Researcher: The starting design is a 77-residue minibinder set against a bacterial PIN domain-containing protein.

Target: MKIFVDTNIFLDLILKREKFHDALLIFNAIEKKLFEGIILDITILNIDYIAKKQVKNIKDFIKLINSSFSIVGISNEMISKALEIENNDFEDTLQYLSAKSADCEYVITNDKSFYKADIKTISSSEFIEKYL

Starting binder: NEMEEDFLSPEDREYYRIAMRLLDEAWEEAGGDDEAAFTALALIILDIEEDEQFQMVLMMVAIRYGILLRERERRRQ

In silico complex, binder last:
């Protein structure tokens, strides 16, 4: 099963937010290949920007993500499609398009305003309850 | 690949040894209950406020060598 992971799930992990335990378990499951985890290439940049404020060396963590997830790159065609979509959050629009292009079963997100259209969203705790 | 690229930096080697021991201790204290062991490990990570680099190493160890990996290794043996 292919699962797209919202950037905000990684922020739960890095910033030790309320859903830290959920994020840790989901990453563990994806690293073990129980599911194919999909992310957008921008997610790596967000992780680097936030995490390097806390730690000296983020590269080992980026290596772990790169070996655990399949990364979708942004293309001109994806940008063109995103510009046709009426949505306030351009990053969420690109994440939606990436999840759709990869044929993901779900987007794992705790953001109720994530752009759903014709793809299913699931919270981190609901995903764990149903599949873990 | 992890072996050729050195998954963790040499300066984090001691953190790695400590993190692996904490993983083993969490699993042992949970009596083989994977969910309880994982929860205990998550709480240990959150309790390490003053050393963000060690927090990161323990987090990576939990993700890579966590309870799911140990369970599968036992079943293969």
């Amino acid at each position: 099963m292919k699962i797209f992971v919202d950037t905000n799930i990684f922020l739960d992990l890095i910033l030790k937010r309320e859903k830290f335990h959920d994020a840790l378990l989901i990453f563990n499951a994806i690293e073990k290949k129980l599911f194919e985890g999909i992310i957008l290439d921008i997610t790596i940049l967000n992780i680097d920007y936030i995490a390097k404020k806390q730690v000296k060396n983020i590269k080992d963590f980026i290596k772990l993500i790169n070996s655990s997830f399949s990364i979708v790159g942004i293309s001109n065609e994806m940008i063109s499609k995103a510009l046709e979509i009426e949505n306030n959050d351009f990053e969420d629009t690109l994440q939606y398009l990436s999840a759709k292009s990869a044929d993901c079963e779900y987007v794992i997100t705790n953001d109720k305003s994530f752009y759903k259209a014709d793809i299913k969203t699931i919270s981190s705790s609901e995903f764990i309850e149903k599949y873990l | 690949n992890e072996m050729e690229e050195d998954f963790l930096s040499p300066e984090d080697r001691e953190y790695y040894r400590i993190a692996m021991r904490l993983l083993d201790e969490a699993w042992e204290e949970a009596g083989g209950d994977d969910e309880a062991a994982f929860t205990a490990l998550a709480l240990i990570i959150l309790d390490i406020e003053e050393d963000e680099q060690f927090q990161m190493v323990l987090m990576m160890v939990a993700i890579r060598y966590g309870i799911l990996l140990r369970e599968r290794e036992r079943r293969r043996q």

How does it sit?

Modeller: Every structure and outcome we discuss is computed, not measured. The binder's third helix lays Met56, Met59, Met60 and Ile63 across a hydrophobic target surface that includes Phe20, Leu24, Phe27, Phe61 and Leu64. From its second helix, Phe38, Thr39, Ile45 and Leu46 meet the target between Lys16 and Asn28. Its opening loop lies beside target Asp60, and its Arg64 forms a salt bridge with target Glu31.

Researcher: With that as the baseline, what if the binder has tyrosine in place of Glu5, arginine in place of Ile45 and threonine in place of Ile63?

Modeller: Predicted binding is far weaker, and no reliable pose emerges. In the baseline, Ile45 rests on target Phe20 and Ile63 nestles among target Leu24, Phe27 and Leu64, while Glu5 has no lasting contact. Polar side chains probably suit those greasy surfaces poorly.

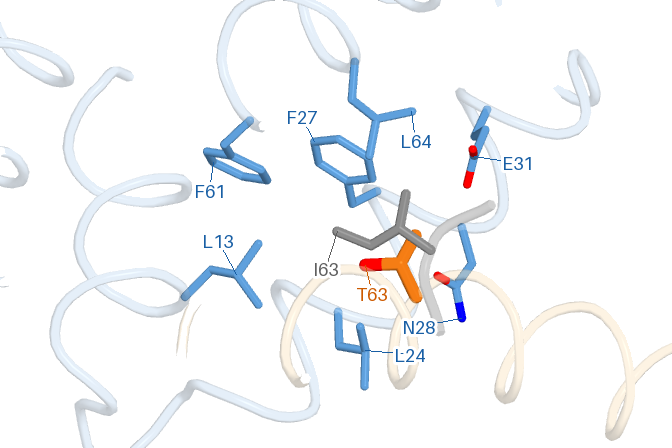
Threonine in place of Ile63 near target Leu24, Phe27 and Leu64, with the old side chain gray, the new one orange and target residues blue. In every panel, a dashed line is a polar contact in that particular model; the discussion ignores those that don't recur across predictions.

Researcher: What about leucine in place of Thr39, isoleucine in place of Gln53 and glutamate in place of Arg72?

Modeller: That variant ranks far lower and cannot be placed with confidence. Thr39 hydrogen-bonds to target His21, and Gln53 to the backbone of target Lys56, which hydrocarbon side chains cannot do. Arg72 only grazes target Leu34. The lost polar groups may matter, but no substitution is isolated.

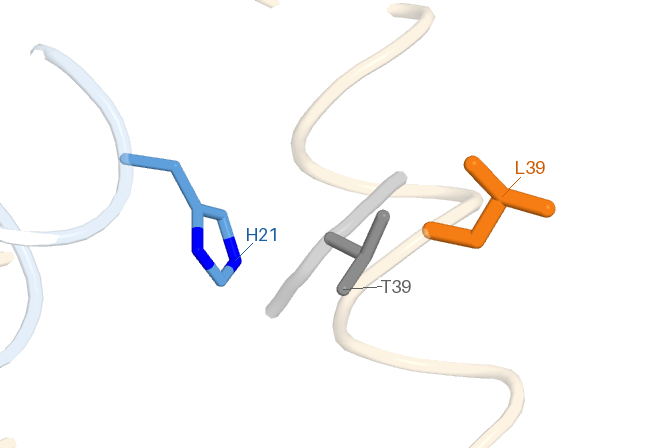
Leucine in place of Thr39 beside target His21, overlaid on the baseline pose.

Researcher: And leucine in place of both Glu52 and Gln53?

Modeller: The predicted effect is strongly negative, leaving the pose uncertain. The original residues meet target Gln54 and the Lys56 backbone, a polar edge that plausibly offers leucine little.

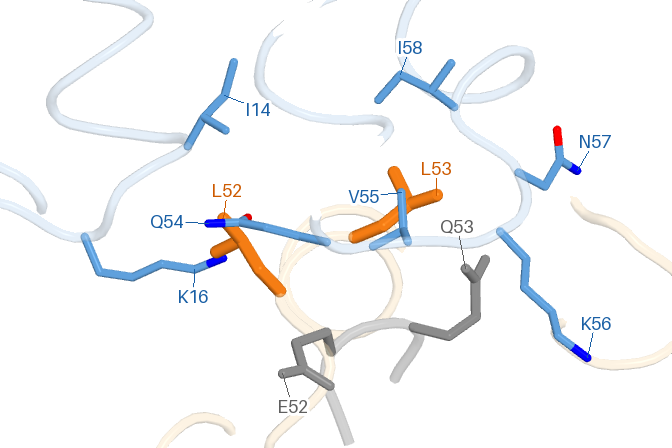
Leucines in place of Glu52 and Gln53 near target Gln54 and Lys56, overlaid on the baseline pose.

Researcher: How about serine in place of Leu8 and leucine in place of Ala62?

Modeller: Predicted binding is stronger, and both substitutions enter the baseline. Where Leu8 leaned against the charged target Asp60, Ser8 makes a backbone hydrogen bond with it and also bonds to target Asn57, taking over links from binder Ser9. Binder Phe7 shifts to target Asp60, and binder Met3 takes its place on target Leu64. Leu62 only brushes target Leu24 and Asn28, whereas alanine sat against Leu24. A better polar match in the loop is plausible, though either substitution could be responsible.

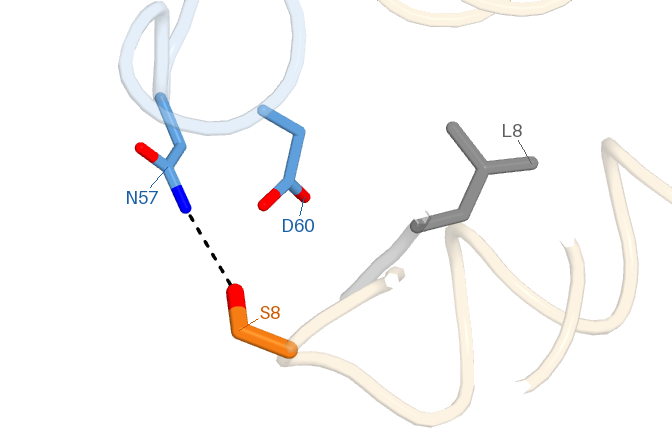
Serine in place of Leu8 near target Asn57 and Asp60, with the old binder overlaid on the new pose.

Researcher: What comes of phenylalanine in place of Leu46 and lysine in place of Ile63?

Modeller: It ranks far worse, without a dependable pose. Lysine would bring a charge to the hydrophobic patch around target Phe27, and phenylalanine might crowd target Lys16 and Phe20, where Leu46 fits.

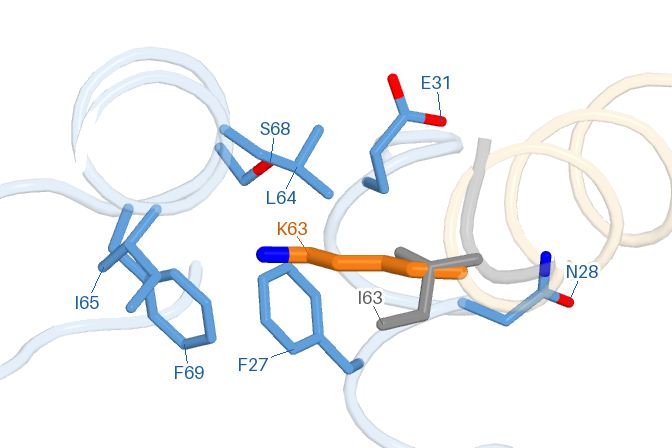
Lysine in place of Ile63 near target Phe27, Glu31 and Leu64, overlaid on the baseline pose.

Researcher: Suppose we have leucine in place of Phe38, tryptophan in place of Ala42 and methionine in place of Ile63.

Modeller: Together they are predicted to weaken binding greatly. Phe38 covers target Leu24, Leu25 and Asn28, but Leu38 merely skims target His21. Trp42 presses against target Lys16, Phe20 and His21, while binder Leu46 loses Phe20 and binder Thr39 loses its hydrogen bond. Met63 still reaches target Phe27 and Leu64. The tryptophan may displace its neighbours, and staying hydrophobic is apparently not enough.

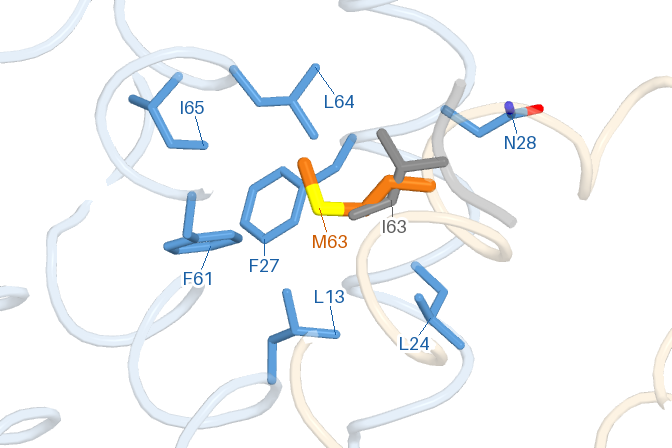
Methionine in place of Ile63 among target Leu13, Phe27, Phe61 and Leu64.

Researcher: What about glycine in place of Ala42, phenylalanine in place of Leu43 and glutamate in place of Ile44?

Modeller: This variant ranks lower. Gly42, like alanine, lightly touches target Phe20, His21 and Leu24. Phe43 gains a glancing contact with His21, position 44 stays off the target, and binder Thr39 loses its bond to His21. Glycine's flexibility may destabilize the second helix.

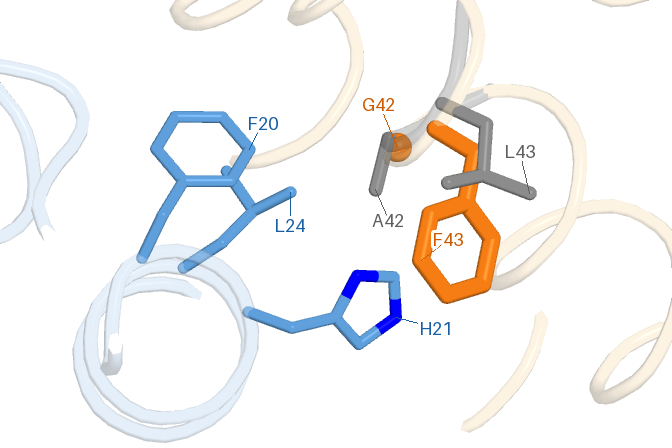
Glycine in place of Ala42 and phenylalanine in place of Leu43, near target Phe20, His21 and Leu24.

Researcher: And just glycine in place of Ala42 with phenylalanine in place of Leu43?

Modeller: Predicted binding is again weaker than the baseline's, so the drop does not require Glu44. Phe43 now lies against target His21, and binder Thr39 bonds to that histidine through the backbone instead. The added contact may not offset a less stable helix.

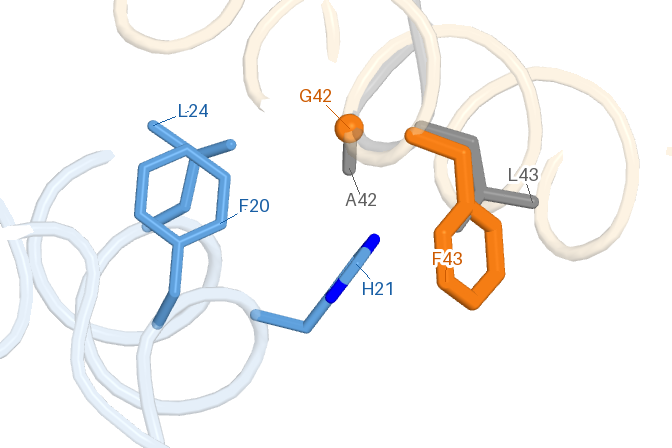
Glycine in place of Ala42 and phenylalanine in place of Leu43, beside target Phe20, His21 and Leu24.

Researcher: How do isoleucine in place of Phe38, threonine in place of Leu68 and glutamine in place of Arg72 fare?

Modeller: Their predicted effect is negative. Ile38 keeps target Leu25 but gives up Leu24 and Asn28. Leu68 also rests on target Asn28, whereas Thr68 just grazes target Lys32. Position 72 has no stable contact either way. The smaller side chains probably cover this target helix less well.

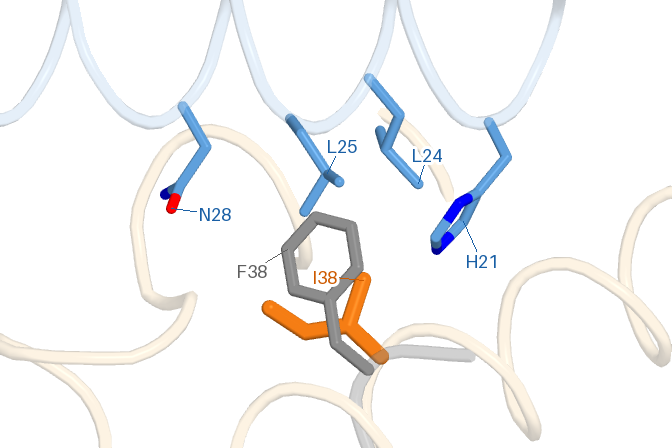
Isoleucine in place of Phe38 near target His21, Leu24, Leu25 and Asn28.

Researcher: What happens with tyrosine in place of Phe38 and asparagine in place of Ile63?

Modeller: The variant ranks far lower, and its placement is unresolved. Both substitutions add polar groups where the baseline meets target leucines. Stripping water from them could be costly, though there are no reliable contacts to confirm it.

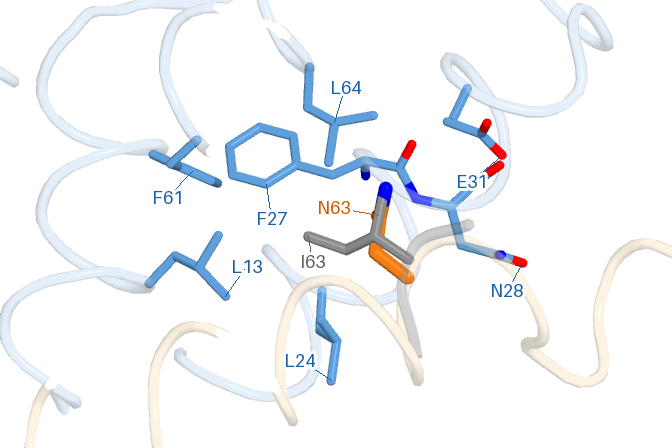
Asparagine in place of Ile63 near target Leu24, Phe27 and Leu64.

Researcher: And tyrosine in place of both Phe7 and Phe38, with glutamine in place of Ile63?

Modeller: Predicted binding is much weaker, again with no trustworthy pose. Glutamine's longer amide seems no remedy for the patch around target Phe27. Tyr38 is shared with the previous variant, however, and altering Phe7 beside target Asp60 could also contribute.

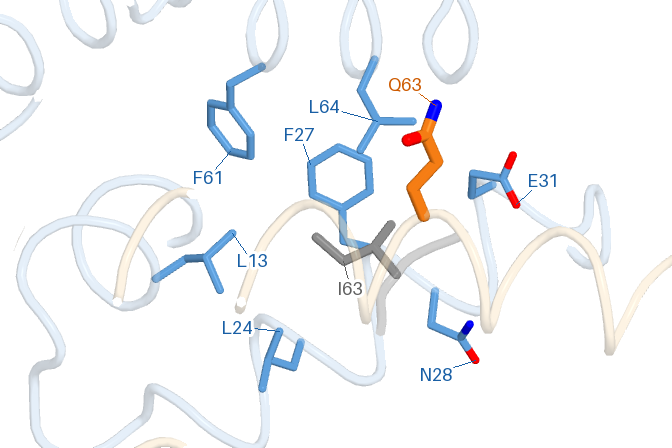
Glutamine in place of Ile63 near target Leu24, Phe27 and Leu64, overlaid on the baseline pose.

Researcher: Take glutamine in place of Tyr65, asparagine in place of Gly66 and tyrosine in place of Leu69.

Modeller: The ranking is essentially unchanged, so the baseline stays. These positions had faint contacts at most. Now Gln65 makes a backbone hydrogen bond with target Asn28, Asn66 bonds to target Lys32, and Tyr69 meets target Leu34. Binder Met3 and Phe7 lose their contacts, so gains and losses may cancel.

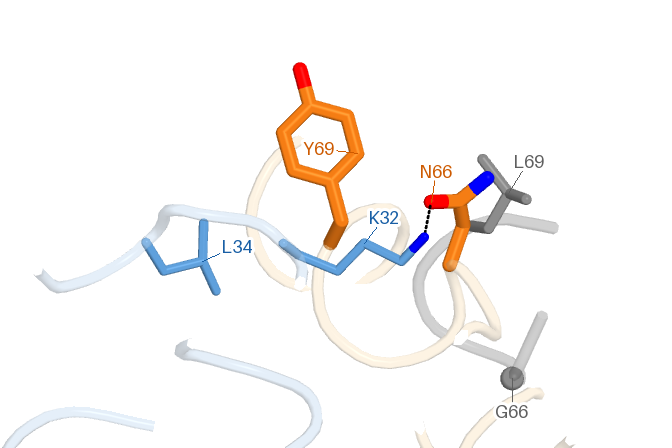
Tyrosine in place of Leu69 and asparagine in place of Gly66 near target Lys32 and Leu34, with the old binder overlaid on the new pose.

Researcher: What about serine in place of Thr39 and arginine in place of Ala42?

Modeller: That pair ranks worse. Arg42 lies more fully against target Phe20 and His21 than alanine does, but Ser39 loses the bond to His21, and binder Phe38 slips off target Asn28. A long side chain at 42 may disturb the surrounding fit.

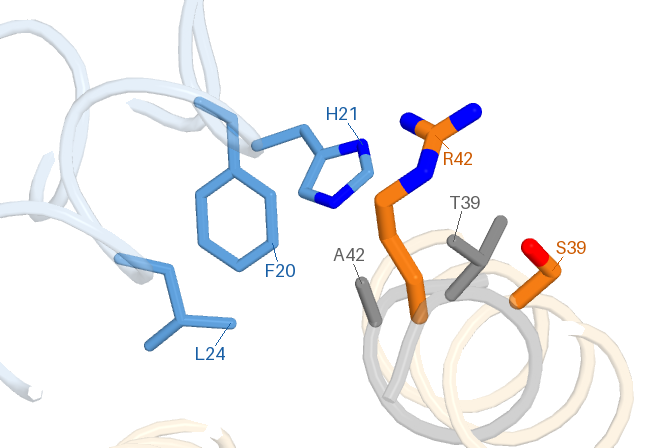
Arginine in place of Ala42 and serine in place of Thr39, near target Phe20, His21 and Leu24.

Researcher: And phenylalanine in place of Tyr15, valine in place of Ile45 and glutamate in place of Gln53?

Modeller: They are predicted to weaken binding. Position 15 remains off the interface, Val45 still meets target Phe20, and Glu53 keeps the bond to the target's Lys56 backbone while adding one to Asn57. The contacts do not explain the decline.

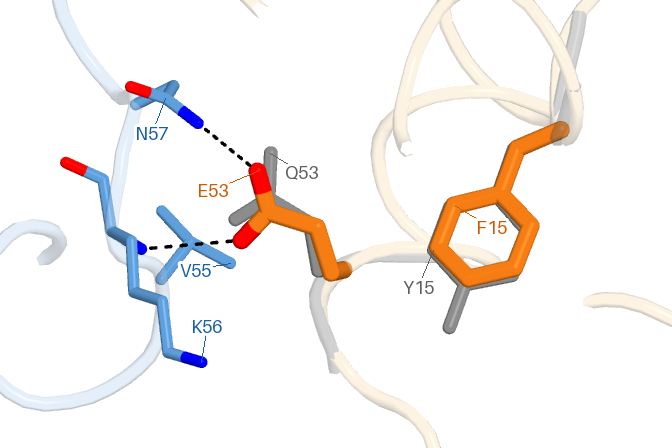
Glutamate in place of Gln53 and phenylalanine in place of Tyr15, with target Val55, Lys56 and Asn57.

Researcher: How about phenylalanine in place of both Met3 and Leu43?

Modeller: The predicted effect is about neutral, and neither is kept. Phe3 rests on target Leu64 as methionine does, and Phe43 makes no consistent contact. Its apparent tolerance here points toward Gly42 in the earlier drops, although Phe3 could be masking a cost.

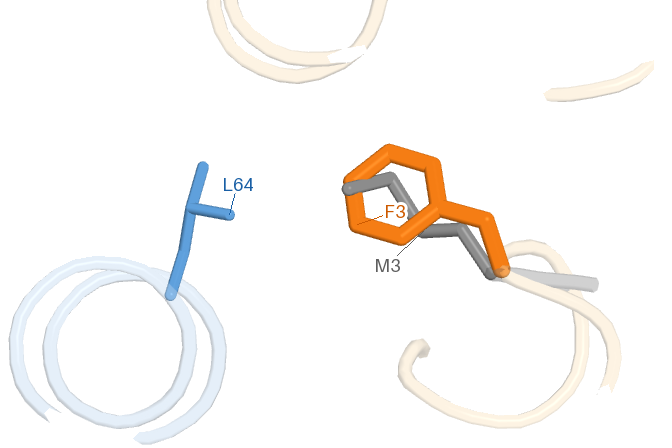
Phenylalanine in place of Met3 beside target Leu64.

Researcher: What comes of phenylalanine in place of Met3, glutamine in place of Gly66 and threonine in place of Ile67?

Modeller: This variant ranks higher and becomes the baseline. Gly66 hardly reached target Asn28, but Gln66 hydrogen-bonds to it and lies along target Lys32. Thr67 bonds to target Glu31, where isoleucine had no steady partner. Phe3 leaves the target, and binder Thr39 loses its bond to target His21. The new polar contacts are the likeliest explanation, though no substitution is tested alone.

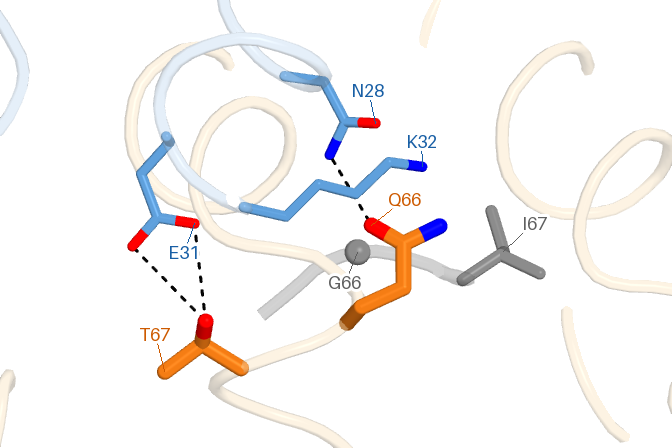
Glutamine in place of Gly66 and threonine in place of Ile67 near target Asn28, Glu31 and Lys32, with the old binder overlaid on the new pose.

Researcher: Which design is best overall?

Modeller: That one, carrying Phe3, Ser8, Leu62, Gln66 and Thr67. It ranks far above the start, with a confidently predicted interface.

Final binder: NEFEEDFSSPEDREYYRIAMRLLDEAWEEAGGDDEAAFTALALIILDIEEDEQFQMVLMMVLIRYQTLLRERERRRQ

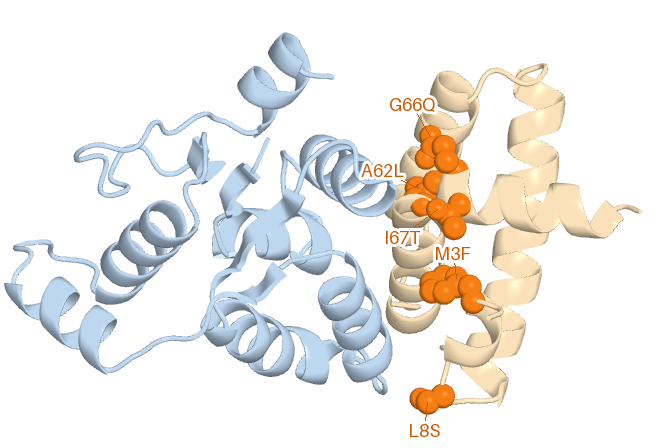
The final complex, with the target pale blue, the binder pale orange and side chains that differ from the start as orange spheres.

Researcher: So what does this target want from a binder?

Modeller: The predictions favor a hydrophobic centre with a polar rim. Binder Met56, Met59, Met60 and Ile63 cover the target surface around Phe20, Phe27, Phe61 and Leu64. The binder's aromatic Phe38 spans target Leu24 and Leu25, while its aliphatic Ile45 and Leu46 meet target Phe20. Every variant replacing Ile63 or Phe38 ranks lower, though always with other substitutions present.

At the rim, they favor polar partners: binder Ser8 for target Asp60, Gln53 for the target's Lys56 backbone, Gln55 for target Lys16, Gln66 for target Asn28, and Arg64 and Thr67 for target Glu31. With the same caution about combined substitutions, they argue against polar or charged residues at binder position 63, hydrocarbon side chains at 53, and either glycine or bulk at 42, even where that bulk adds contact.